The target is leucyl/phenylalanyl-tRNA--protein transferase from Pseudomonadota.

Target sequence: MIPWLAEHTPFPPVASARQEPNGLLAAGGSLTPERLLSAYRRGIFPWFSPGEPLLWWSPDPRMVLIPGEFKLSGSLAKVLRSSAFELRIDSAFEQVMKECAAPRGDQPGTWISDEMIAAYVELHRLGHAHSIESWQNGKLAGGLYGVAIGRMFYGESMFSRVSNASKIALHHLCQQPYDLIDCQMHTPHLASLGARLLPRDQFIASVSELTRINSTLAP

Starting binder, a nanobody numbered sequentially along its chain: EVQVVESGGGLVQPGGSLRLSCAASGFSLGYYRSPIAWYRQAPGNQHERVAIISVVGFAKYRDSVKGRFTISRDNAKNTGYLQMNSLKSEDTAVYYCATLGLSPEGPGAVELYWGQGTQVTVSS

Backbone model:
């Protein structure tokens, strides 16, 4: 059984998160900027389907990407040299977020609530959430968005409409002044790009150190 | 490769029961927090969602099946279920299991995986 949070109830210890489903910690509360930033500093993130209550997660282990460990394949290096994509930061945050959740093919509906979109657009307005975008022929071809605190970047989601567009955006993120990128959960795709698993306690120790730096280096 | 395979369909008399199973392979439904949905399609009609269950067990049902159908899941077996009771002739359809898995691109990007379907026929 997991706790249901009132608006100001502190998060429980992350060690109390369930093993099944992995990382489920709490339900309820709010998506205010204060609540979201407090969660991220503790290695906690929200994730829920439309119609579900608000759910909070801290998986163990945690998937991370250390920027210097990004695996730049020969084929991706050729794409970079060809200048096939124009990279932009923060020029289309809401569009990136919506593209990450958009239906594909004949899939019904969207996978993100309006409430979640509004919350992260507000974080973006306040300078805490950012998008990295790959553009081709004046059209958004791919991108990613996430939350930045100090030298941590918490990757929320990414999308690709054109082959390699999300990989190029992720490579560009690895060129930004972050020391650790949170990828939340293992996928073979991220592992092939150099991401790896950390025990949650090691992840949280890193988060504590990297978020103490009040960085003005990010644009 | 992600695959979804339905089973448990068949011919049943009105008022009868069937239990459909949905076995997923190639990824963990629990680890990736995937919902499981059942859709059905009768000849000449569009697919309609019958039930959906979240990774944490919140279930929603189409009004026409509420109280008669129960969706459940067993994350340890990577399997979902649809218990169909008090079946009516209008429940006759091909039933499809669908899951909304993560794209290889990350946790916010989703892909729909469908099975081949299993026939349910309710007839006297």
């Amino acid at each position: 059984m997991i706790p249901w949070l009132a608006e100001h109830t502190p998060f429980p210890p992350v060690a109390s998160a369930r093993q099944e489903p992995n990382g489920l910690l709490a339900a309820g509360g709010s998506l205010t900027p204060e609540r979201l930033l407090s969660a991220y500093r503790r290695g906690i993130f929200p994730w829920f389907s439309p119609g579900e209550p608000l759910l909070w997660w801290s998986p163990d282990p945690r998937m991370v990407l250390i920027p210097g460990e990004f695996k730049l394949s020969g084929s991706l290096a050729k794409v970079l040299r060809s200048s096939a994509f124009e990279l932009r930061i923060d020029s289309a945050f809401e569009q990136v977020m919506k593209e990450c959740a958009a239906p594909r093919g004949d899939q019904p509906g969207t996978w993100i609530s309006d409430e979640m979109i509004a919350a992260y657009v507000e974080l973006h307005r306040l300078g805490h959430a950012h998008s990295i975008e790959s553009w081709q022929n004046g059209k958004l071809a791919g991108g990613l968005y996430g939350v930045a605190i100090g030298r941590m970047f918490y990757g929320e989601s990414m999308f690709s409409r054109v082959s390699n567009a999300s990989k190029i955006a992720l490579h560009h993120l690895c060129q930004q002044p972050y020391d650790l990128i949170d990828c939340q959960m293992h996928t073979p795709h991220l592992a092939s790009l150099g991401a790896r698993l950390l025990p949650r306690d090691q992840f949280i120790a890193s988060v504590s150190e990297l978020t103490r730096i009040n960085s003005t280096l990010a644009p | 490769e992600v695959q979804v395979v339905e089973s448990g369909g068949g011919l049943v008399q009105p008022g009868g029961s069937l239990r459909l199973s949905c076995a997923a392979s190639g990824f963990s439904l629990g680890y990736y927090r995937s919902p499981i949905a059942w859709y059905r399609q009768a000849p000449g009609n569009q697919h309609e969602r019958v039930a959906i269950i979240s990774v944490v067990g919140f279930a929603k049902y189409r009004d026409s099946v509420k109280g008669r159908f129960t969706i459940s899941r067993d994350n340890a077996k990577n399997t979902g279920y649809l218990q169909m009771n008090s079946l009516k002739s209008e429940d006759t359809a091909v039933y499809y299991c669908a899951t909304l898995g993560l794209s290889p691109e990350g946790p916010g990007a989703v892909e729909l995986y469908w099975g081949q379907g299993t026939q349910v026929t309710v007839s006297s």

All structures and outcomes here are computed predictions, with no confirmation by experiment.

The first candidate, with binder mutations F58I and E105Y, shows no predicted change from the starting design, which remains the reference. In CDR2, Phe58 lies against target Glu52 and Pro53, whereas Ile58 reaches only Pro53. In CDR3, Glu105 touches target Met158 and hydrogen-bonds to Ser166, while Tyr105 rests on target Ser160 and His189. Either both mutations are tolerated or their effects cancel.

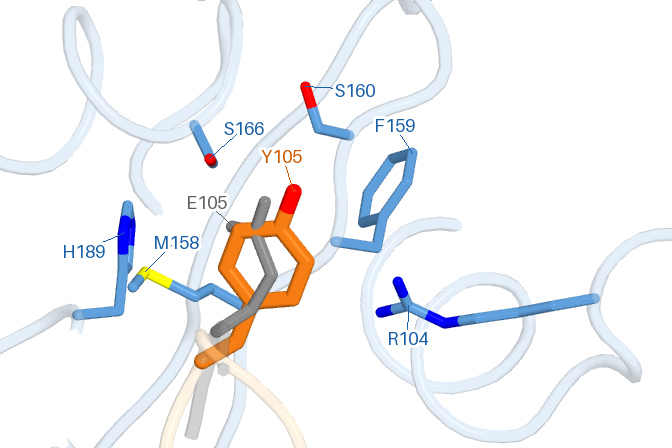
E105Y is shown with the old side chain in gray, the new one in orange, and target residues including Met158, Ser160, Ser166 and His189 in blue. Each close-up shows one of several predicted models, with close polar atoms joined by dashes; the text goes by what most predictions agree on, which may be fewer bonds.

The binder with Y31F is expected to bind far less avidly than the reference, and the mutation is dropped. Tyr31, in CDR1, contacts target Met185 and hydrogen-bonds to the backbone of target His186. Phenylalanine keeps the ring but lacks the hydroxyl, so loss of that bond is a plausible cause. The candidate cannot be placed reliably on the target, however, leaving no new contacts to inspect.

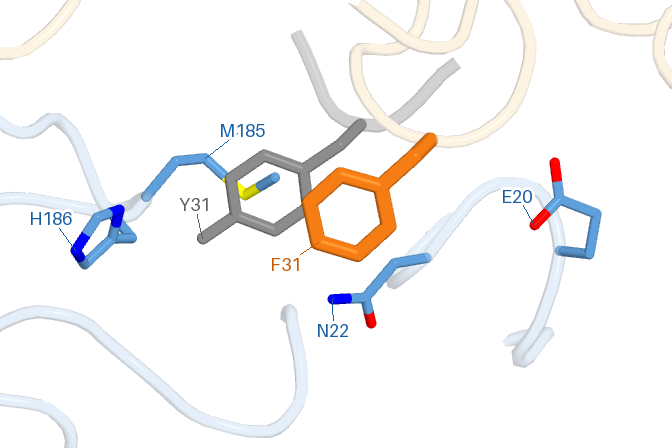
Y31F is shown with target Glu20, Asn22, Met185 and His186.

With Y31K, the predicted association deteriorates, and Tyr31 stays. Lysine substitutes a flexible, charged chain for the ring that meets target Met185, and again the binding geometry is uncertain. Together, the two mutations suggest that this reference benefits from having both a ring and a polar tip at position 31.

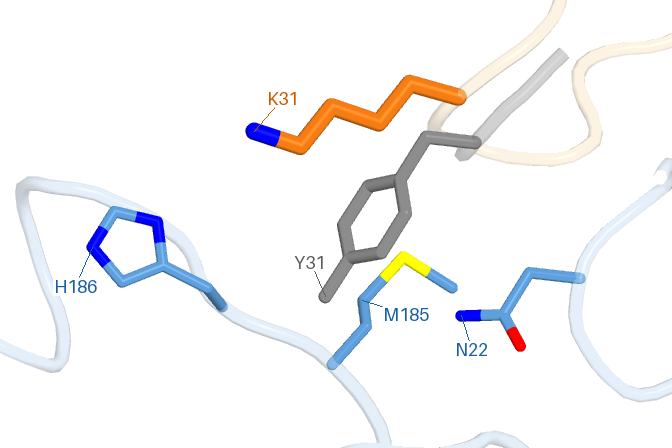
Y31K is shown with target Asn22, Met185 and His186.

Modelling indicates that L112H leaves the interface about as strong as before. Leu112, in CDR3, touches target Gln107. His112 keeps that contact, adds a backbone hydrogen bond to the same residue, and both touches and hydrogen-bonds to target Trp111. The added bonds bring no evident benefit, perhaps because they only repay the cost of removing polar groups from water. The reference keeps Leu112.

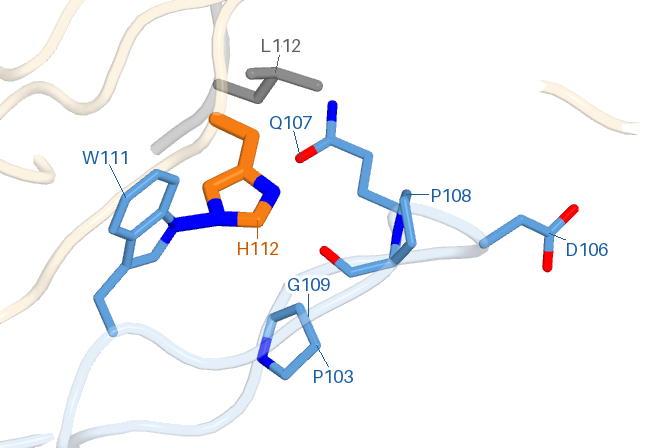
L112H is shown with target residues including Pro103, Gln107 and Trp111.

The P35R candidate is a predicted improvement and becomes the reference. Pro35, in CDR1, has no consistent contact with the target, whereas Arg35 hydrogen-bonds to target Ser49 and forms a salt bridge with Glu52. Nearby contacts also shift. Binder Tyr32 settles against target Phe45, Trp47 and Trp57, binder Tyr31 leaves target Met185, and both tyrosines lose their bonds to the backbone of target His186. The gain could stem from the new polar contacts or from freeing the loop of proline's constraint.

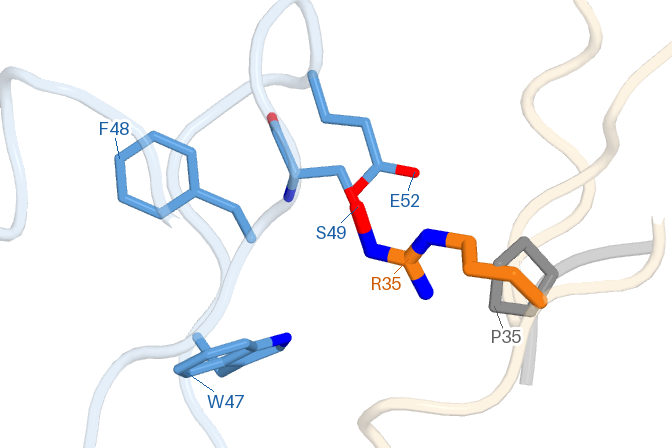
P35R is shown with target Trp47, Phe48, Ser49 and Glu52.

A binder carrying G30V and E105T is predicted to bind far less avidly than the reference, so neither mutation is kept. Gly30, in CDR1, only grazes target Glu20, Pro21 and Asn22. Binder Glu105 here forms a salt bridge with target Arg104 and backbone hydrogen bonds to Ser166 and His189. Valine may crowd or stiffen the loop, and threonine cannot keep the salt bridge. The candidate yields no dependable arrangement on the target, and the two effects cannot be separated.

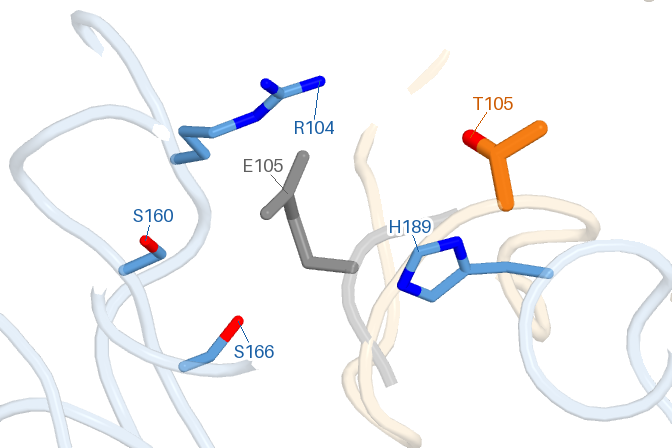
E105T is shown with the candidate laid onto the reference pose, near target Arg104, Ser160, Ser166 and His189.

With P107F, the modelled association improves, and this candidate becomes the reference. Pro107, in CDR3, touches target Met158, Cys183 and Leu190. Phe107 sits in a pocket formed by target Leu144, Gly155, Glu156, Ser157, Met158 and Cys183, and its main chain hydrogen-bonds to that of Met158. A larger nonpolar side chain probably fills this space better, and replacing proline also makes a backbone NH available. Elsewhere, binder Tyr31 takes over from Tyr32 in contacting target Met185.

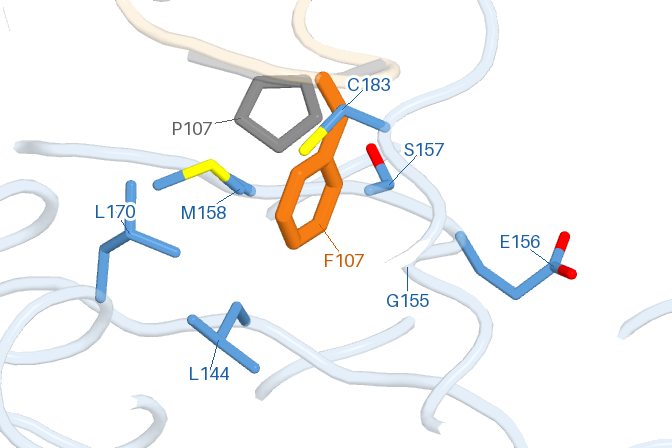
P107F is shown with target Leu144, Gly155 through Met158, Leu170 and Cys183.

According to the model, R35L and I52W together strengthen the interface, and both enter the reference. Before the change, binder Arg35 hydrogen-bonds to target Ser49 and, like Ile52 in CDR2, lies against target Trp111. Afterwards, Leu35 holds the Trp111 contact and Trp52 covers Ser49. Binder Glu105 also gains contact with target Ser160, and binder Leu112 with target Pro103, while framework Asn75 no longer rests against target Glu20. Leucine may be the better partner for the nonpolar face of target Trp111, and tryptophan offers a broad surface, but neither mutation can be credited alone.

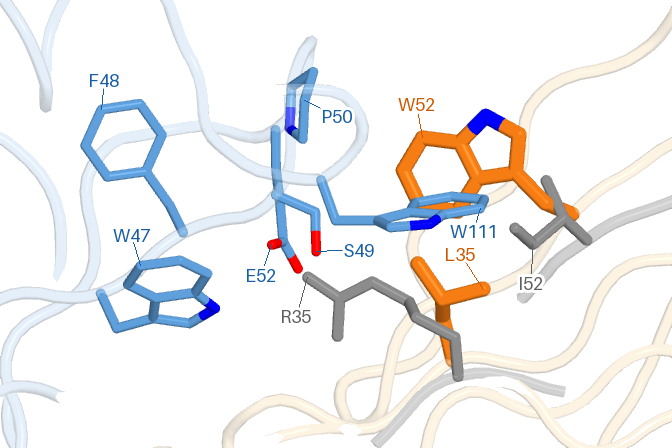
R35L and I52W are shown with target residues including Trp47, Ser49, Glu52 and Trp111.

The candidate pairing V56F with F58I is a predicted regression, and the reference stands. In CDR2, Val56 fits against target Leu24, Leu55 and Trp57. The bulkier Phe56 keeps the leucines but trades Trp57 for Pro53. Binder Phe58 spans target Gly51, Glu52 and Pro53, of which Ile58 retains only Glu52. Since F58I appears earlier in a neutral pair, a poor fit of Phe56 is a reasonable suspicion, although that comparison involves a different background.

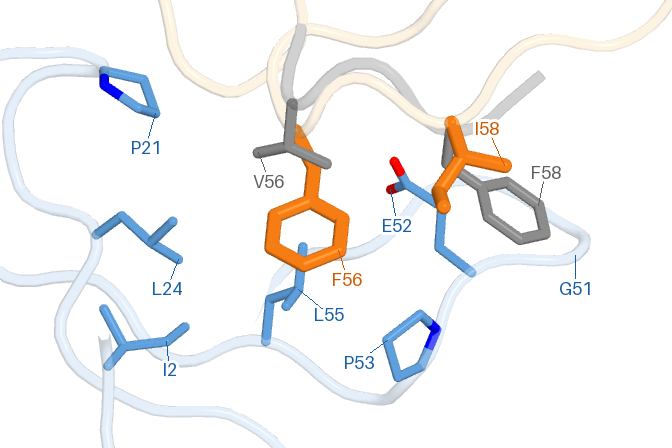
V56F and F58I are shown with target residues including Leu24, Gly51, Glu52, Pro53 and Leu55.

The binder with Y32V and A109S is expected to bind less avidly than the reference and is set aside. Binder Tyr32 nestles among target Phe45, Trp47, Trp57, Gln184 and Met185, with a hydrogen bond to Gln184, whereas Val32 reaches only Trp57. In CDR3, Ala109 merely brushes target Ser157 and Met158, and Ser109 hydrogen-bonds to the former and to the backbone of the latter. However, binder Phe107 and Gly108 lose their own backbone bonds to that strand. Gains elsewhere, including a bond from binder Arg33 to target Gln184, do not compensate. The missing ring, the altered strand contacts or both may be responsible.

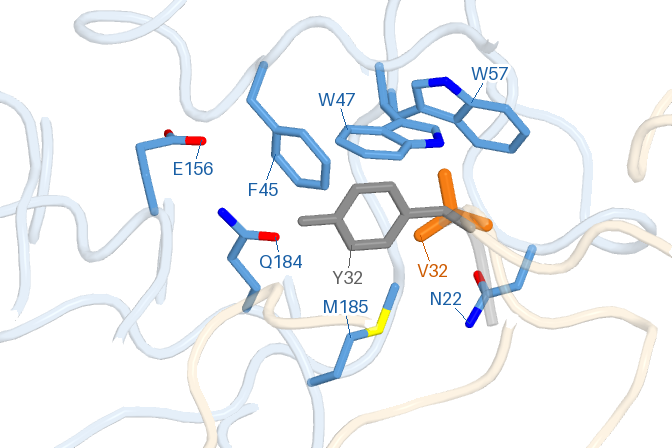
Y32V is shown with target residues including Phe45, Trp47, Trp57, Gln184 and Met185.

With F107I, the predicted association holds, and the reference keeps Phe107. Ile107 preserves the main-chain bond to target Met158 and the contacts with Gly155, Met158 and Cys183. It exchanges target Leu144, Glu156 and Ser157 for Gln184 and Leu190. The pocket thus appears to accept a sizeable aliphatic side chain about as readily as a ring.

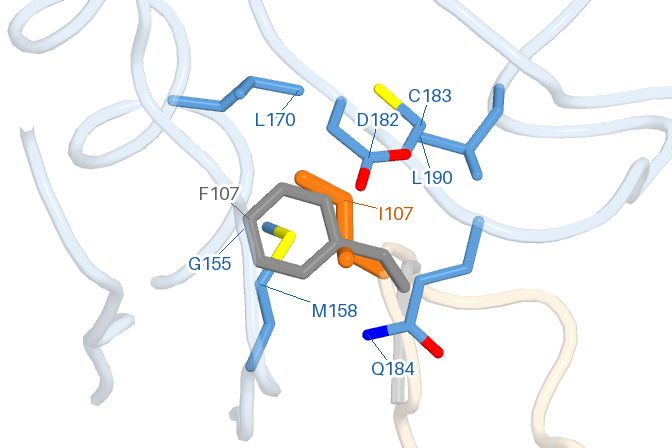
F107I is shown with target residues including Gly155, Met158, Cys183, Gln184 and Leu190.

Modelling indicates that F107T greatly weakens the interface, and it is not retained. Thr107 touches only target Leu190, giving up the pocket contacts of Phe107 and the main-chain bond to target Met158. Threonine is branched like the tolerated isoleucine, so its smaller size and polar hydroxyl are likelier causes than its branching.

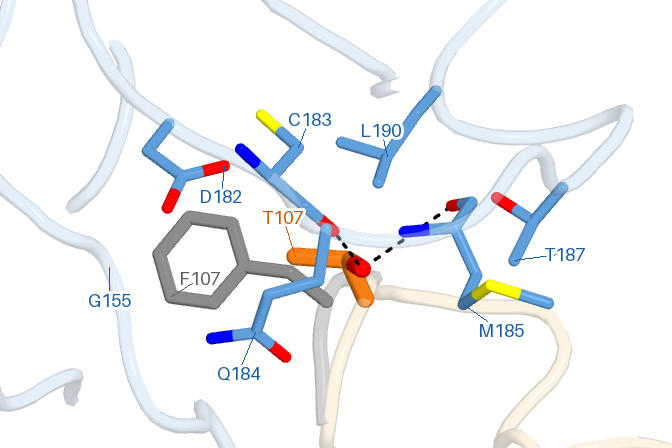
F107T is shown with target residues including Gly155, Cys183, Gln184 and Leu190.

The Y32N candidate is a computed regression from the reference, which keeps Tyr32. Like valine, Asn32 contacts only target Trp57, losing Phe45, Trp47, Met185 and the hydrogen bond to Gln184. This mutation is made alone, so it supports a role for the tyrosine more directly. A short amide apparently cannot span the target's aromatic cluster.

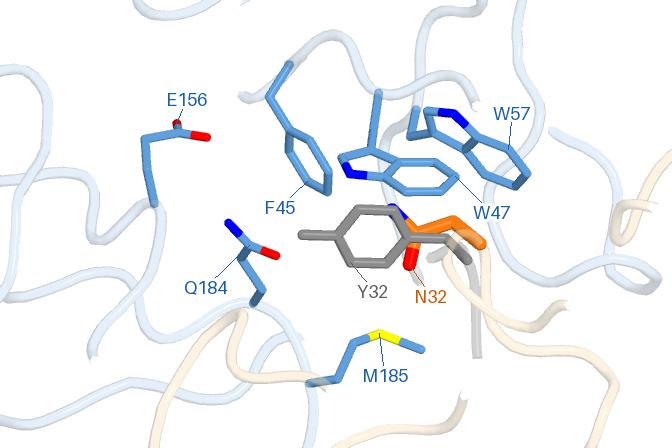
Y32N is shown with target Phe45, Trp47, Trp57, Glu156, Gln184 and Met185.

The binder with S54I is predicted to bind far less avidly than the reference and is discarded. Ser54, in CDR2, hydrogen-bonds to target Glu52. Ile54 still touches that residue but offers its carboxylate no polar partner. Binder Trp52 also loses target Ser49, binder Phe58 loses target Gly51, and binder Leu112 loses target Pro103. The added bulk seems to unsettle the surrounding interface as well as removing a bond.

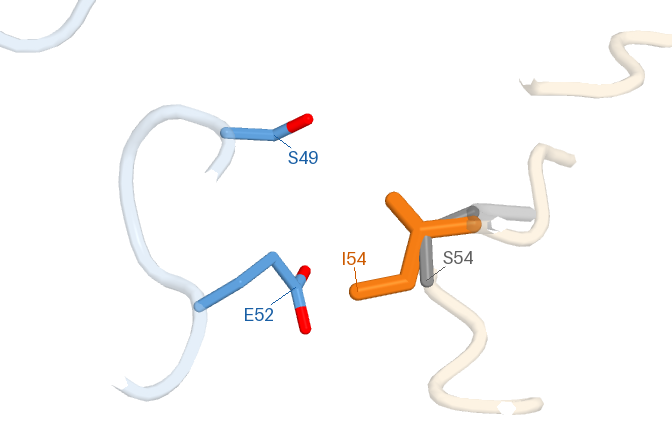
S54I is shown with target Ser49 and Glu52.

With S54E, the modelled association deteriorates, and Ser54 stays. Binder Glu54 finds a hydrogen bond to target Ser49 but brings a negative charge close to target Glu52, serine's former partner. Binder Trp52, Phe58 and Leu112 lose the same contacts as with isoleucine. Charge repulsion probably contributes, but the shared losses suggest that this position also has little room for a larger side chain.

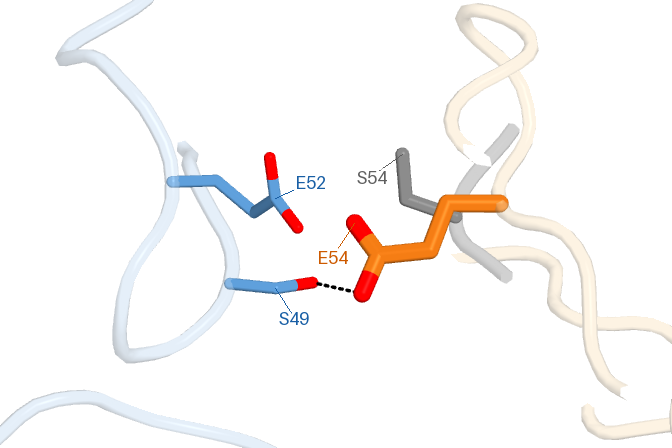
S54E is shown with target Ser49 and Glu52.

According to the model, Y32R with F58L greatly weakens the interface, and the reference is unchanged. Arg32 retains contact with target Phe45, Trp47 and Trp57 and a hydrogen bond to Gln184, but no longer lies along Gln184 and Met185. Leu58 keeps target Glu52 while losing Gly51 and Pro53, and binder Glu105 loses its bond to target Ser166. With some contacts gained elsewhere, these changes do not fully explain so large a drop. Placing a charge among the aromatic residues may be costly, but the share of each mutation is unknown.

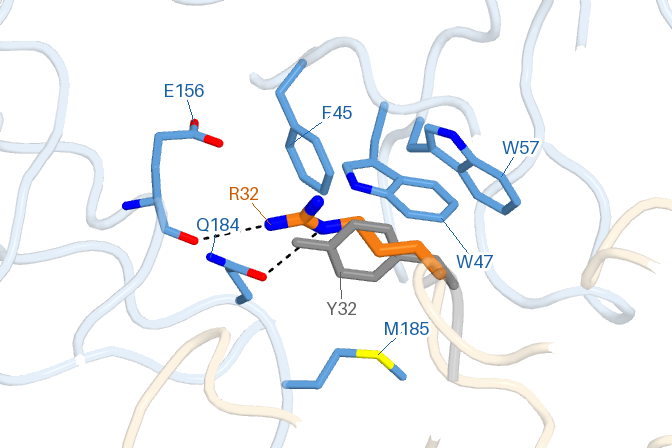
Y32R is shown with target Phe45, Trp47, Trp57, Glu156, Gln184 and Met185.

The F107Y candidate shows essentially no predicted change from the reference, so Phe107 remains. Tyr107 meets the same target residues, Leu144, Gly155 through Met158, and Cys183, and keeps the main-chain bond. Binder Glu105 gains a backbone bond to target Ser166, while binder Arg33 loses its bond to the backbone of target Glu156. A hydroxyl seems acceptable here when a large ring still fills the pocket.

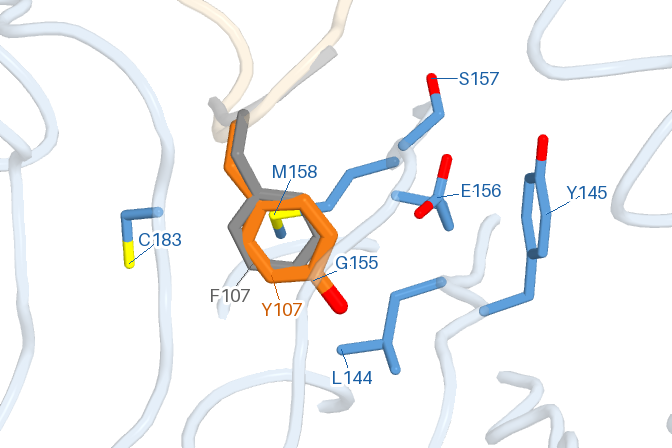
F107Y is shown with target Leu144, Tyr145, Gly155 through Met158, and Cys183.

The best design overall differs from the start by P35L, I52W and P107F. It is predicted to bind far better than the starting nanobody, and its interface is modelled with confidence.

Final binder sequence: EVQVVESGGGLVQPGGSLRLSCAASGFSLGYYRSLIAWYRQAPGNQHERVAWISVVGFAKYRDSVKGRFTISRDNAKNTGYLQMNSLKSEDTAVYYCATLGLSPEGFGAVELYWGQGTQVTVSS

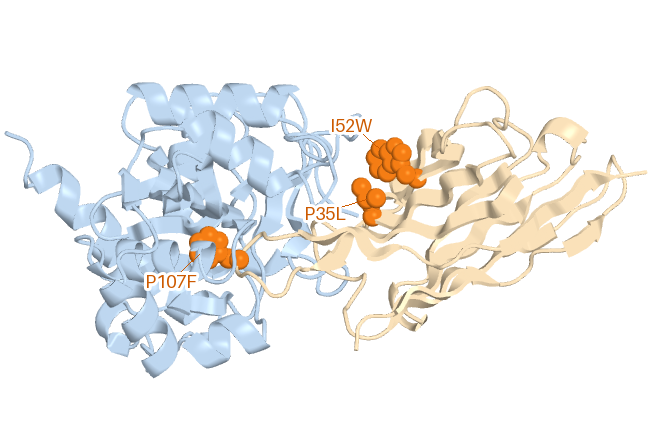
The whole final complex is shown with the target in pale blue, the binder in pale orange, and the side chains that differ from the start as orange spheres.

For this target, the predictions favor a large, mostly nonpolar residue at binder position 107, filling the pocket around target Gly155, Met158 and Cys183 and bonding to the Met158 backbone. Phenylalanine, tyrosine and isoleucine serve about equally. In CDR1 they favor Tyr32 against target Phe45, Trp47 and Trp57, and Tyr31 near target Met185, although position 31 is tested only in the starting design. Binder Leu35 and Trp52 are favored as a pair, against target Trp111 and Ser49. In CDR2, the small hydrogen-bonding Ser54 suits target Glu52, while support for binder Val56 and Phe58 comes only from paired mutations. Binder position 112 accepts leucine or histidine.

The predictions disfavor proline at binder positions 35 and 107, a small polar residue at 107, short side chains at 32, phenylalanine or lysine at 31, and bulky or acidic residues at 54. Extra hydrogen bonds alone do not reliably improve predicted binding.